# Nanobody mutations against a bacterial DUF3791 domain-containing protein

The target was a bacterial DUF3791 domain-containing protein.

Target sequence: MSESTQIIYMQTRLVRLMSEETGASIAAVATQFKEQGVFHYIKRMWDLFHIEGDQAVLEDIRQYLKSKGV

Starting nanobody, numbered sequentially rather than by an antibody scheme: QVQLQESGGGLVQAGGSLRLSCAASGSVRFITVAGWYRQAPGKQRELLASISAAGRTLYADSVKDRFTISRDNAKNTVYLQINSLKPEDTAVYYCNSDVVLSSGTTGDYWGQGTQVTVSS

Structure prediction before any mutation:
């Protein structure tokens, strides 16, 4: 499986997990991730994120969003 | 316009230490992620260390006992402490950062590099 495909799987999984945690719809989370650059951030952080558990990655994304003022 | 500037390189004896800095200047709100890389002549650039928005770190096996990455968000600066230096550590050291601008948009930037030369 290519690295780009693995990144897409992680991006998709994290949208679902954030939706479950926050109660927001999948569409709302996906829109926020797109508008706030979260998909790009996941790709940029792939070297670290792919070896960590999903909860640690979600915590990092929450800090990223906080730094953007959301 | 955002710029990353590395500093702290130089000539050092084997066994010595240096602290490299990577300062983001311009309309910078926050550094989201940063990495330190090095490239010796004739070799491929290698990732040494990275630090996430939450401060989580990753190190290459070759350096994890000797190098420490850290950040100072108030100064928009990332550091690499490099200890127990060996002649094999001689290279140009680069920082790469994903930066949130004052506008709220995000950009990916490289510095120009700082030379580290370790004499035997």
């Amino acid at each position: 499986m290519s690295e780009s495909t693995q990144i897409i799987y992680m991006q998709t999984r994290l949208v679902r997990l954030m939706s479950e945690e926050t109660g927001a719809s999948i569409a709302a989370v996906a829109t926020q991730f797109k508008e706030q650059g979260v998909f790009h951030y996941i790709k940029r952080m792939w070297d670290l994120f792919h070896i960590e558990g999903d909860q640690a990655v979600l915590e990092d994304i929450r800090q990223y969003l906080k730094s953007k003022g959301v | 316009q955002v710029q990353l500037q590395e500093s702290g390189g130089g000539l050092v004896q084997a066994g010595g230490s240096l602290r490299l800095s990577c300062a983001a200047s311009g309309s910078v709100r926050f550094i989201t992620v940063a990495g330190w890389y090095r490239q010796a002549p004739g070799k491929q650039r290698e990732l040494l260390a990275s630090i996430s928005a939450a401060g989580r770190t990753l190190y290459a096996d070759s350096v994890k006992d000797r190098f420490t990455i850290s950040r100072d968000n108030a100064k928009n600066t990332v550091y690499l402490q490099i200890n127990s230096l060996k002649p094999e550590d001689t290279a140009v050291y680069y920082c790469n950062s994903d930066v949130v601008l004052s506008s709220g948009t995000t950009g990916d930037y490289w510095g120009q590099g700082t030379q580290v030369t370790v004499s035997s």

All structures and effects described here were predicted computationally, and none was measured in an experiment.

## Serine in place of Thr57

Serine at position 57 of CDR2 was predicted to leave binding about the same. Both threonine and serine only grazed target Leu48, so the missing methyl group probably contributed little. A backbone hydrogen bond from binder Gly104 to target Lys68 was lost, and the parent sequence was kept.

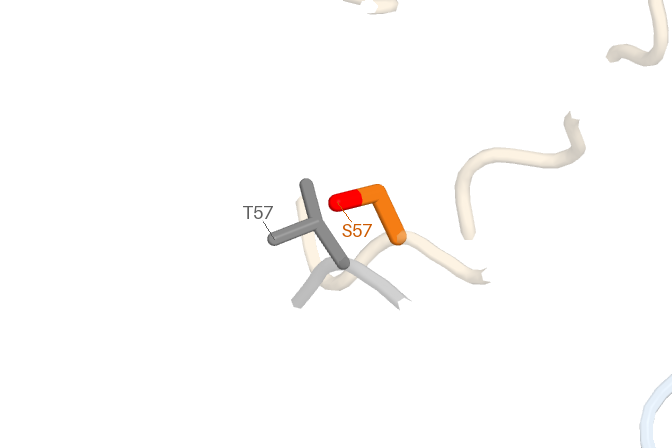
Serine in place of Thr57, with the old side chain gray and the new one orange; target residues, blue in close-ups, were too distant to draw here. Throughout, dashed lines are the polar contacts of just the one model drawn; the text follows the consensus of the predictions, so the two can differ.

## Tryptophan in place of Phe30 and lysine in place of Asn96

This double mutant was predicted to bind more weakly and was dropped. Binder Phe30 had rested against target Ser67, and binder Asn96 had hydrogen-bonded to target Arg44. The mutant could not be placed reliably on the target. Repulsion between lysine and Arg44 was a plausible cause, as was the bulk of tryptophan.

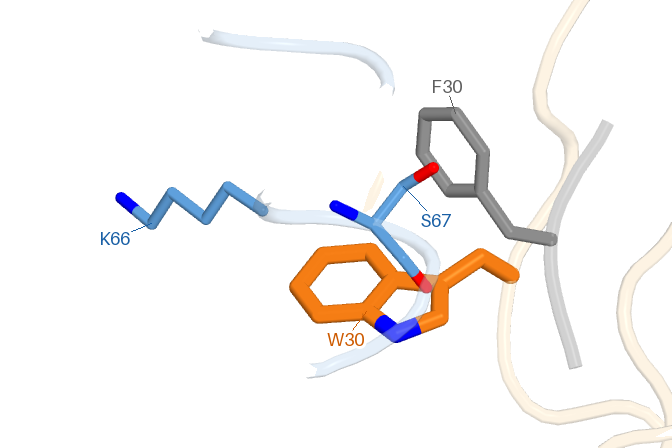
Tryptophan in place of Phe30, with target Lys66 and Ser67.

## Threonine in place of Arg29

Predicted binding hardly changed with threonine at this CDR1 position, and the parent sequence stood. Arginine had hydrogen-bonded to the backbone of target Lys68, whereas threonine found no lasting contact. The bond from binder Gly104 to Lys68 also disappeared, suggesting that neither was essential.

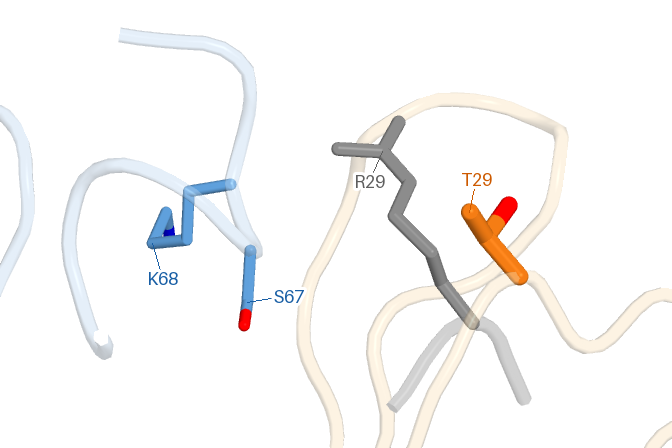
Threonine in place of Arg29, with target Ser67 and Lys68.

## Leucine in place of Phe30

The Leu30 mutant was predicted to bind about as well as the parent sequence and was not adopted. Leucine lay against target Ser67 as phenylalanine had, so an aromatic ring appeared unnecessary. Elsewhere, some packing against target Arg44 and Met45 was lost, while binder Thr106 gained packing against target Lys68.

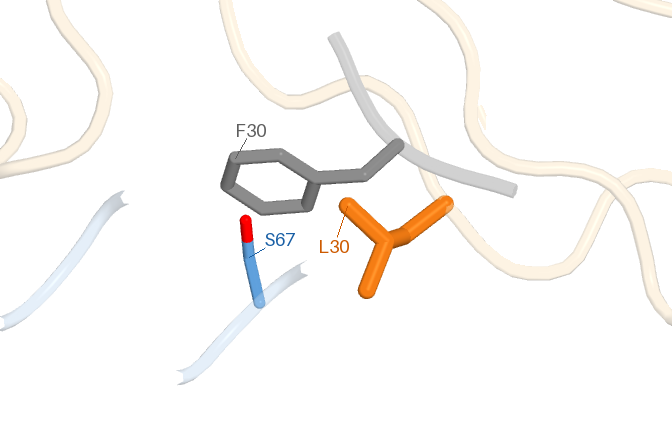
Leucine in place of Phe30, with target Ser67.

## Threonine in place of Arg56, aspartate in place of Ser97 and arginine in place of Val100

Together, these mutations were predicted to impair binding severely and were discarded. Binder Arg56 had formed a salt bridge with target Glu52 and touched target Ala56. In CDR3, Ser97 had brushed target Arg44, and Val100 had leaned on target Lys68. No dependable arrangement emerged for the mutant. Arginine beside the positive Lys68 may have been unfavorable, but its effect could not be separated from the others.

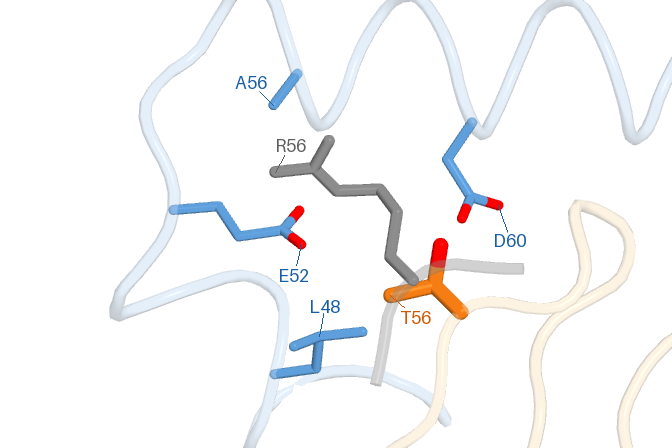
Threonine in place of Arg56, with target Leu48, Glu52, Ala56 and Asp60.

## Asparagine in place of Arg56 and valine in place of Thr106

This pair had no appreciable effect on predicted binding, so the parent sequence remained. Binder Asn56 hydrogen-bonded to target Asp60, perhaps offsetting the lost salt bridge to target Glu52. Valine, lacking threonine's hydroxyl, gave up the hydrogen bond to target Lys68 and only skimmed that residue and Tyr64.

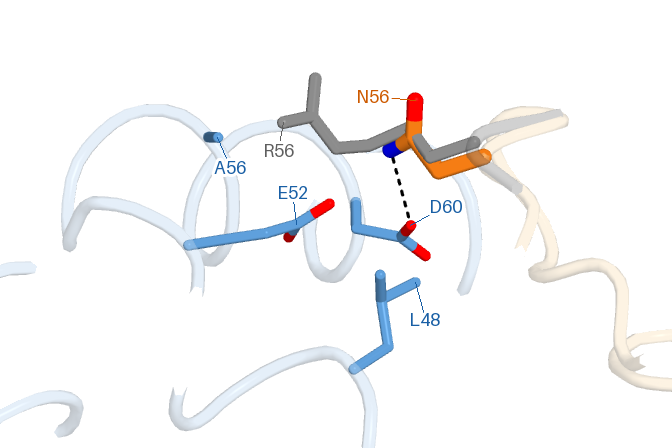
Asparagine in place of Arg56, with target Leu48, Glu52, Ala56 and Asp60.

## Aspartate in place of Thr32

The Asp32 mutant was predicted to bind far more weakly and was rejected. Threonine in CDR1 had packed against target Tyr41 and Tyr64, and the mutant gave no trustworthy complex. Aspartate probably suited this aromatic surface poorly, since burying a carboxylate costs it favorable interactions with water.

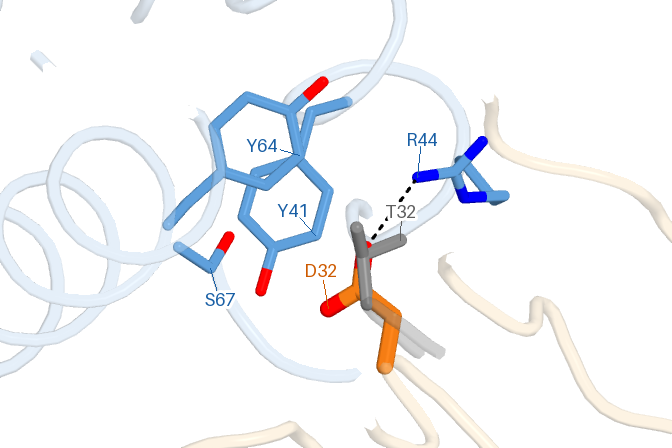
Aspartate in place of Thr32, with target Tyr41, Arg44, Tyr64 and Ser67.

## Lysine in place of Arg29 and leucine in place of Ser52

These mutations were predicted to impair binding greatly and were not retained. Binder Arg29 had bonded to the backbone of target Lys68, while binder Ser52 had touched target Met45 and hydrogen-bonded to target Asp60. The mutant's placement was uncertain. Because position 29 had tolerated threonine, the likelier cause was leucine, which is bulkier than serine and has no hydroxyl.

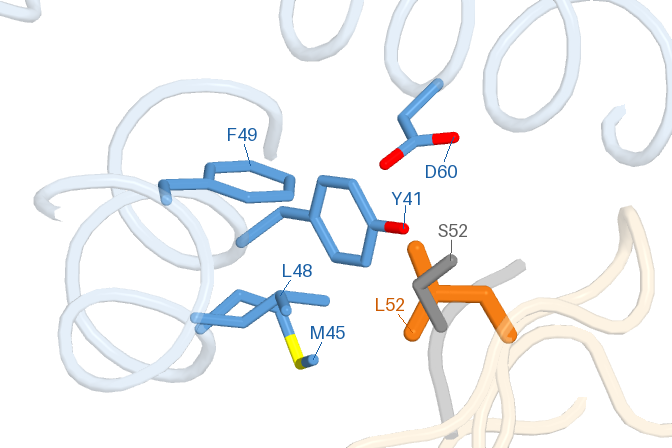
Leucine in place of Ser52, with target Tyr41, Met45, Leu48, Phe49 and Asp60.

## Isoleucine in place of Ala53, leucine in place of Asp98 and valine in place of Thr106

This triple mutant was predicted to bind more tightly and became the parent sequence. Binder Ala53 had packed against target Tyr41 and Tyr64. Isoleucine kept the backbone hydrogen bond to Tyr41 and spread across target Asp60, Gln63 and Tyr64, while binder Ala54 lost its contact with Gln63.

Binder Leu98 added target Tyr41 to the packing that aspartate had made with Arg44, and binder Val106 replaced a hydrogen bond to target Lys68 with packing. Broader nonpolar contact may have explained the gain, although no single mutation could be credited.

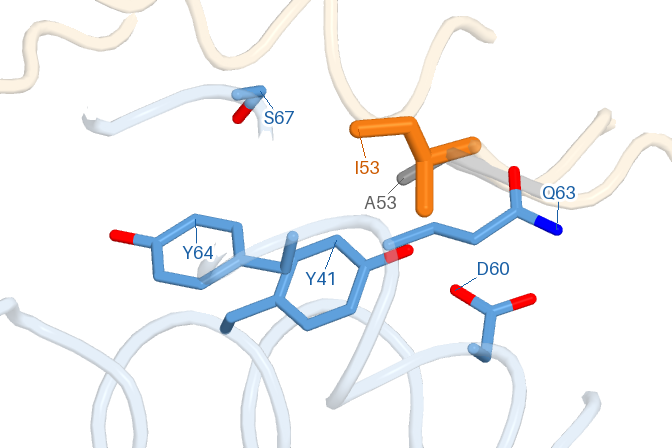
Isoleucine in place of Ala53, with target Tyr41, Asp60, Gln63, Tyr64 and Ser67.

## Glutamate in place of Asn96

Glutamate at position 96 left predicted binding essentially unchanged and was not carried forward. The hydrogen bond to target Arg44 became a salt bridge. The added attraction may have been balanced by the cost of stripping water from the charged groups.

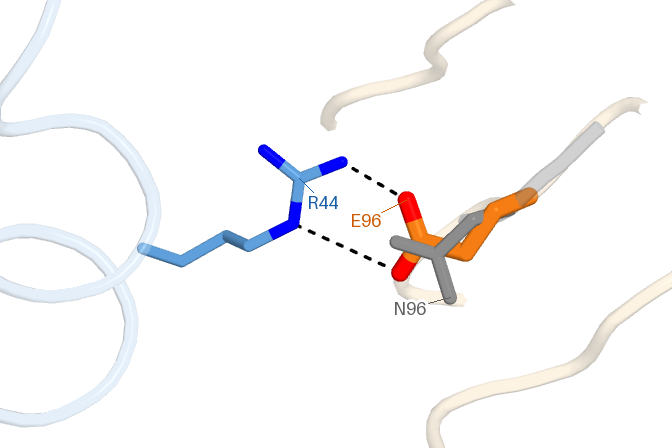
Glutamate in place of Asn96, with target Arg44.

## Asparagine in place of Gly35, asparagine in place of Ser52 and histidine in place of Ile53

This mutant was predicted to bind much more weakly and was set aside. Binder Gly35 had scarcely reached target Arg44, but binder Ser52 and Ile53 had hydrogen-bonded to target Asp60 and Tyr41, respectively, and packed nearby. No reliable complex was obtained. Crowding or the loss of isoleucine's nonpolar surface could have been responsible.

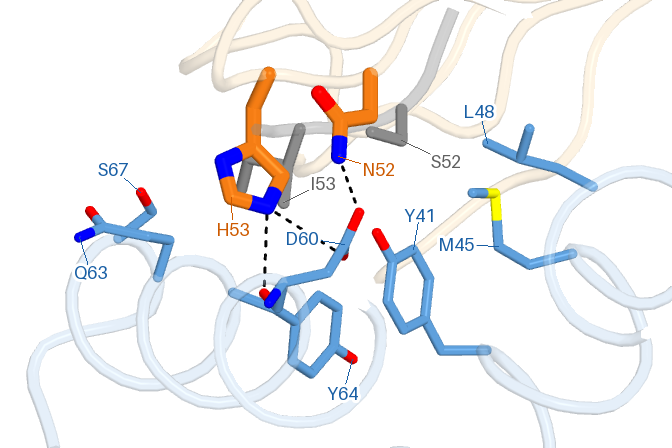
Histidine in place of Ile53 and asparagine in place of Ser52, with target residues including Tyr41, Met45, Asp60 and Tyr64.

## Alanine in place of Val33

Alanine at position 33 of CDR1 was predicted to improve binding greatly, and this mutant became the parent sequence. It touched target Tyr41, Arg44 and Met45 just as valine had, while binder Arg56 lost its packing against target Glu52. These contacts did not explain the gain, though the smaller side chain may have eased a tight fit.

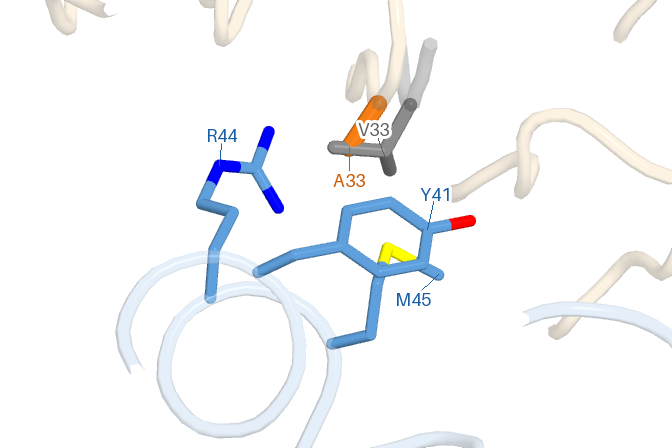
Alanine in place of Val33, with target Tyr41, Arg44 and Met45.

## Asparagine in place of Arg56

On its own, Asn56 was predicted to make little difference to binding and was not kept. Arginine, by then without its salt bridge, had rested on target Ala56, whereas asparagine rested on target Glu52. One modest contact apparently substituted for another.

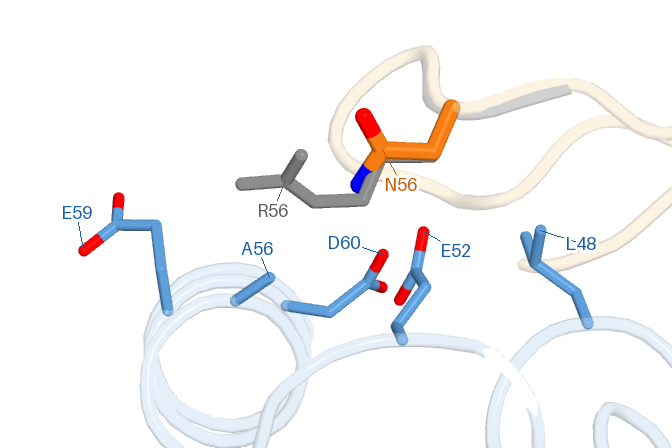
Asparagine in place of Arg56, with target Leu48, Glu52, Ala56, Glu59 and Asp60.

## Asparagine in place of Ser97

The Asn97 mutant was predicted to bind much like the parent sequence, which was retained. Neither serine nor asparagine at this CDR3 position engaged the target consistently, in keeping with the neutral result.

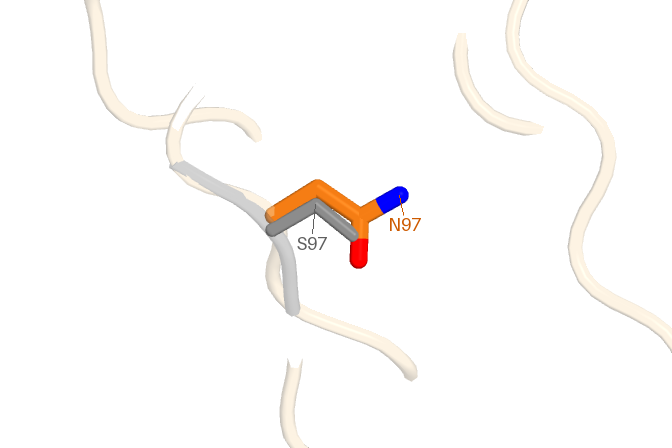
Asparagine in place of Ser97, with no target residue near enough to draw.

## Leucine in place of Arg56 and aspartate in place of Leu98

These mutations were predicted to improve binding, and both entered the parent sequence. Where arginine had packed only against target Ala56, leucine also reached target Leu48, Phe49 and Glu52, a largely nonpolar patch suited to its side chain.

Binder Leu98 had lain against target His40, Tyr41 and Arg44. The restored aspartate still packed against Arg44, formed a salt bridge with it and hydrogen-bonded to His40. Either mutation, or both, could have supplied the gain.

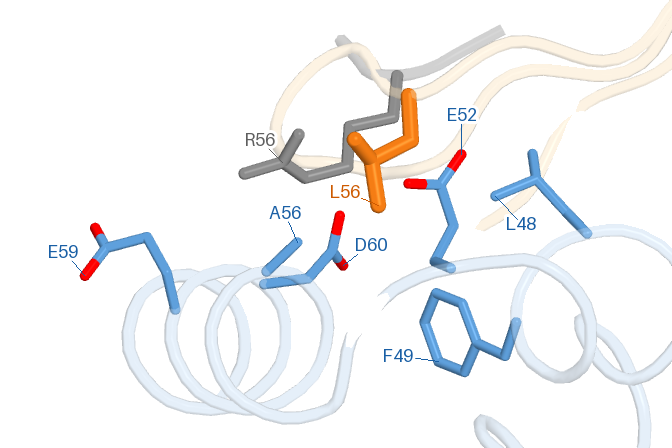
Leucine in place of Arg56, with target Leu48, Phe49, Glu52, Ala56, Glu59 and Asp60.

## Lysine in place of Val106

Lysine at position 106 was predicted to impair binding, so valine stayed. Valine had lightly touched target His40, Tyr64 and Lys68, while lysine made only glancing contact with target Gly37 and Tyr64. Hydrogen bonds from binder Asp98 to target His40 and from binder Gly104 to target Lys68 disappeared. A positive charge near Lys68 may have unsettled CDR3.

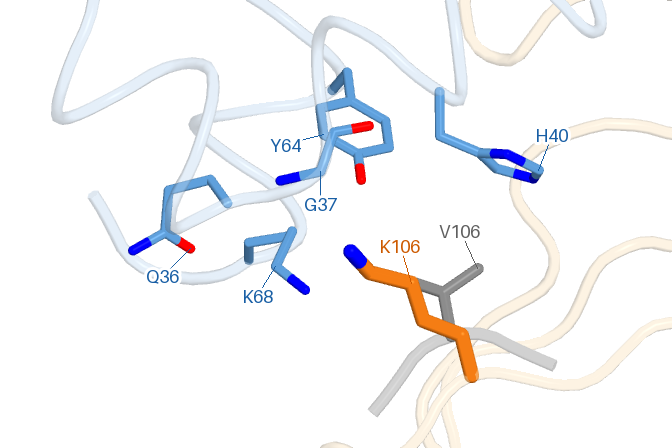
Lysine in place of Val106, with target Gln36, Gly37, His40, Tyr64 and Lys68.

## Alanine in place of Phe30

The Ala30 mutant was predicted to bind more tightly and became the parent sequence. Phenylalanine had packed against target Ser67 and Lys68, whereas alanine hardly reached Ser67. Binder Val106 gained packing against Lys68, and binder Asp98 lost its hydrogen bond to target His40. Removing the ring may have let neighboring residues settle, which the still bulky leucine had perhaps not fully allowed earlier.

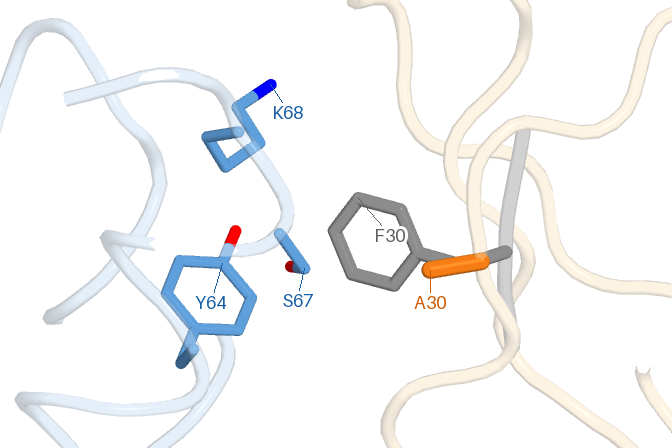
Alanine in place of Phe30, with target Tyr64, Ser67 and Lys68.

## Lysine in place of Arg29

Lys29 alone left predicted binding about level and was not adopted. It lost arginine's hydrogen bond to the backbone of target Lys68 and merely brushed that residue and Ser67. This tolerance supported the inference that binder Leu52 had driven the earlier double mutant's decline, although the parent sequence had since changed.

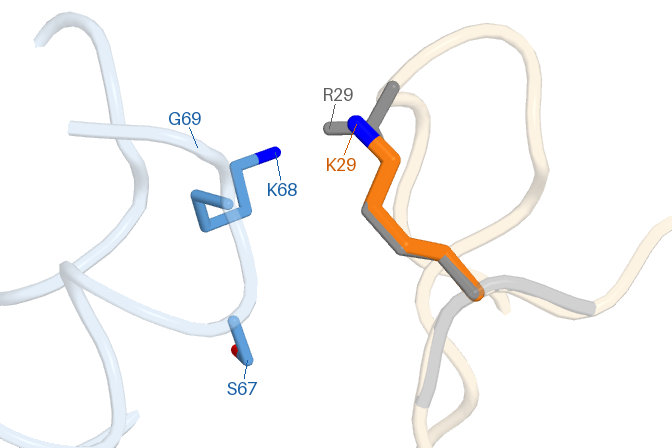
Lysine in place of Arg29, with target Ser67, Lys68 and Gly69.

## The final design and what the predictions favored

The best design carried alanine in place of Phe30, alanine in place of Val33, isoleucine in place of Ala53, leucine in place of Arg56 and valine in place of Thr106. It was predicted to bind far more tightly than the starting nanobody, with a confidently modelled interface.

Final sequence: QVQLQESGGGLVQAGGSLRLSCAASGSVRAITAAGWYRQAPGKQRELLASISIAGLTLYADSVKDRFTISRDNAKNTVYLQINSLKPEDTAVYYCNSDVVLSSGTVGDYWGQGTQVTVSS

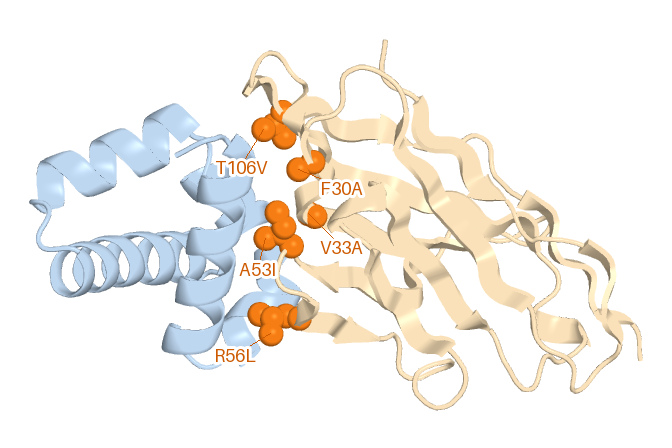
The final complex, with the target pale blue, the binder pale orange and side chains that differ from the start as orange spheres.

In CDR1, the predictions favored compact side chains: Thr32 against target Tyr41 and Tyr64, Ala33 against target Arg44 and Met45, and Ala30 at the edge. The two alanines were the only gains traced to single mutations.

In CDR2, they favored a small hydrogen-bonding residue, Ser52, facing target Asp60. Aliphatic side chains lay nearby, with binder Ile53 against target Gln63 and Tyr64 and binder Leu56 against target Leu48 and Phe49, although both arrived alongside other mutations.

In CDR3, the favored design met target Arg44 with polar or acidic partners at positions 96 and 98, and target Lys68 with valines at positions 100 and 106. Single mutations at binder positions 29, 57 and 97 mattered little.

The predictions argued against aspartate at binder position 32 and lysine at 106. With less certainty, because the mutations came in groups, they also disfavored positive charge at 96 or 100, larger side chains at 52 and histidine at 53.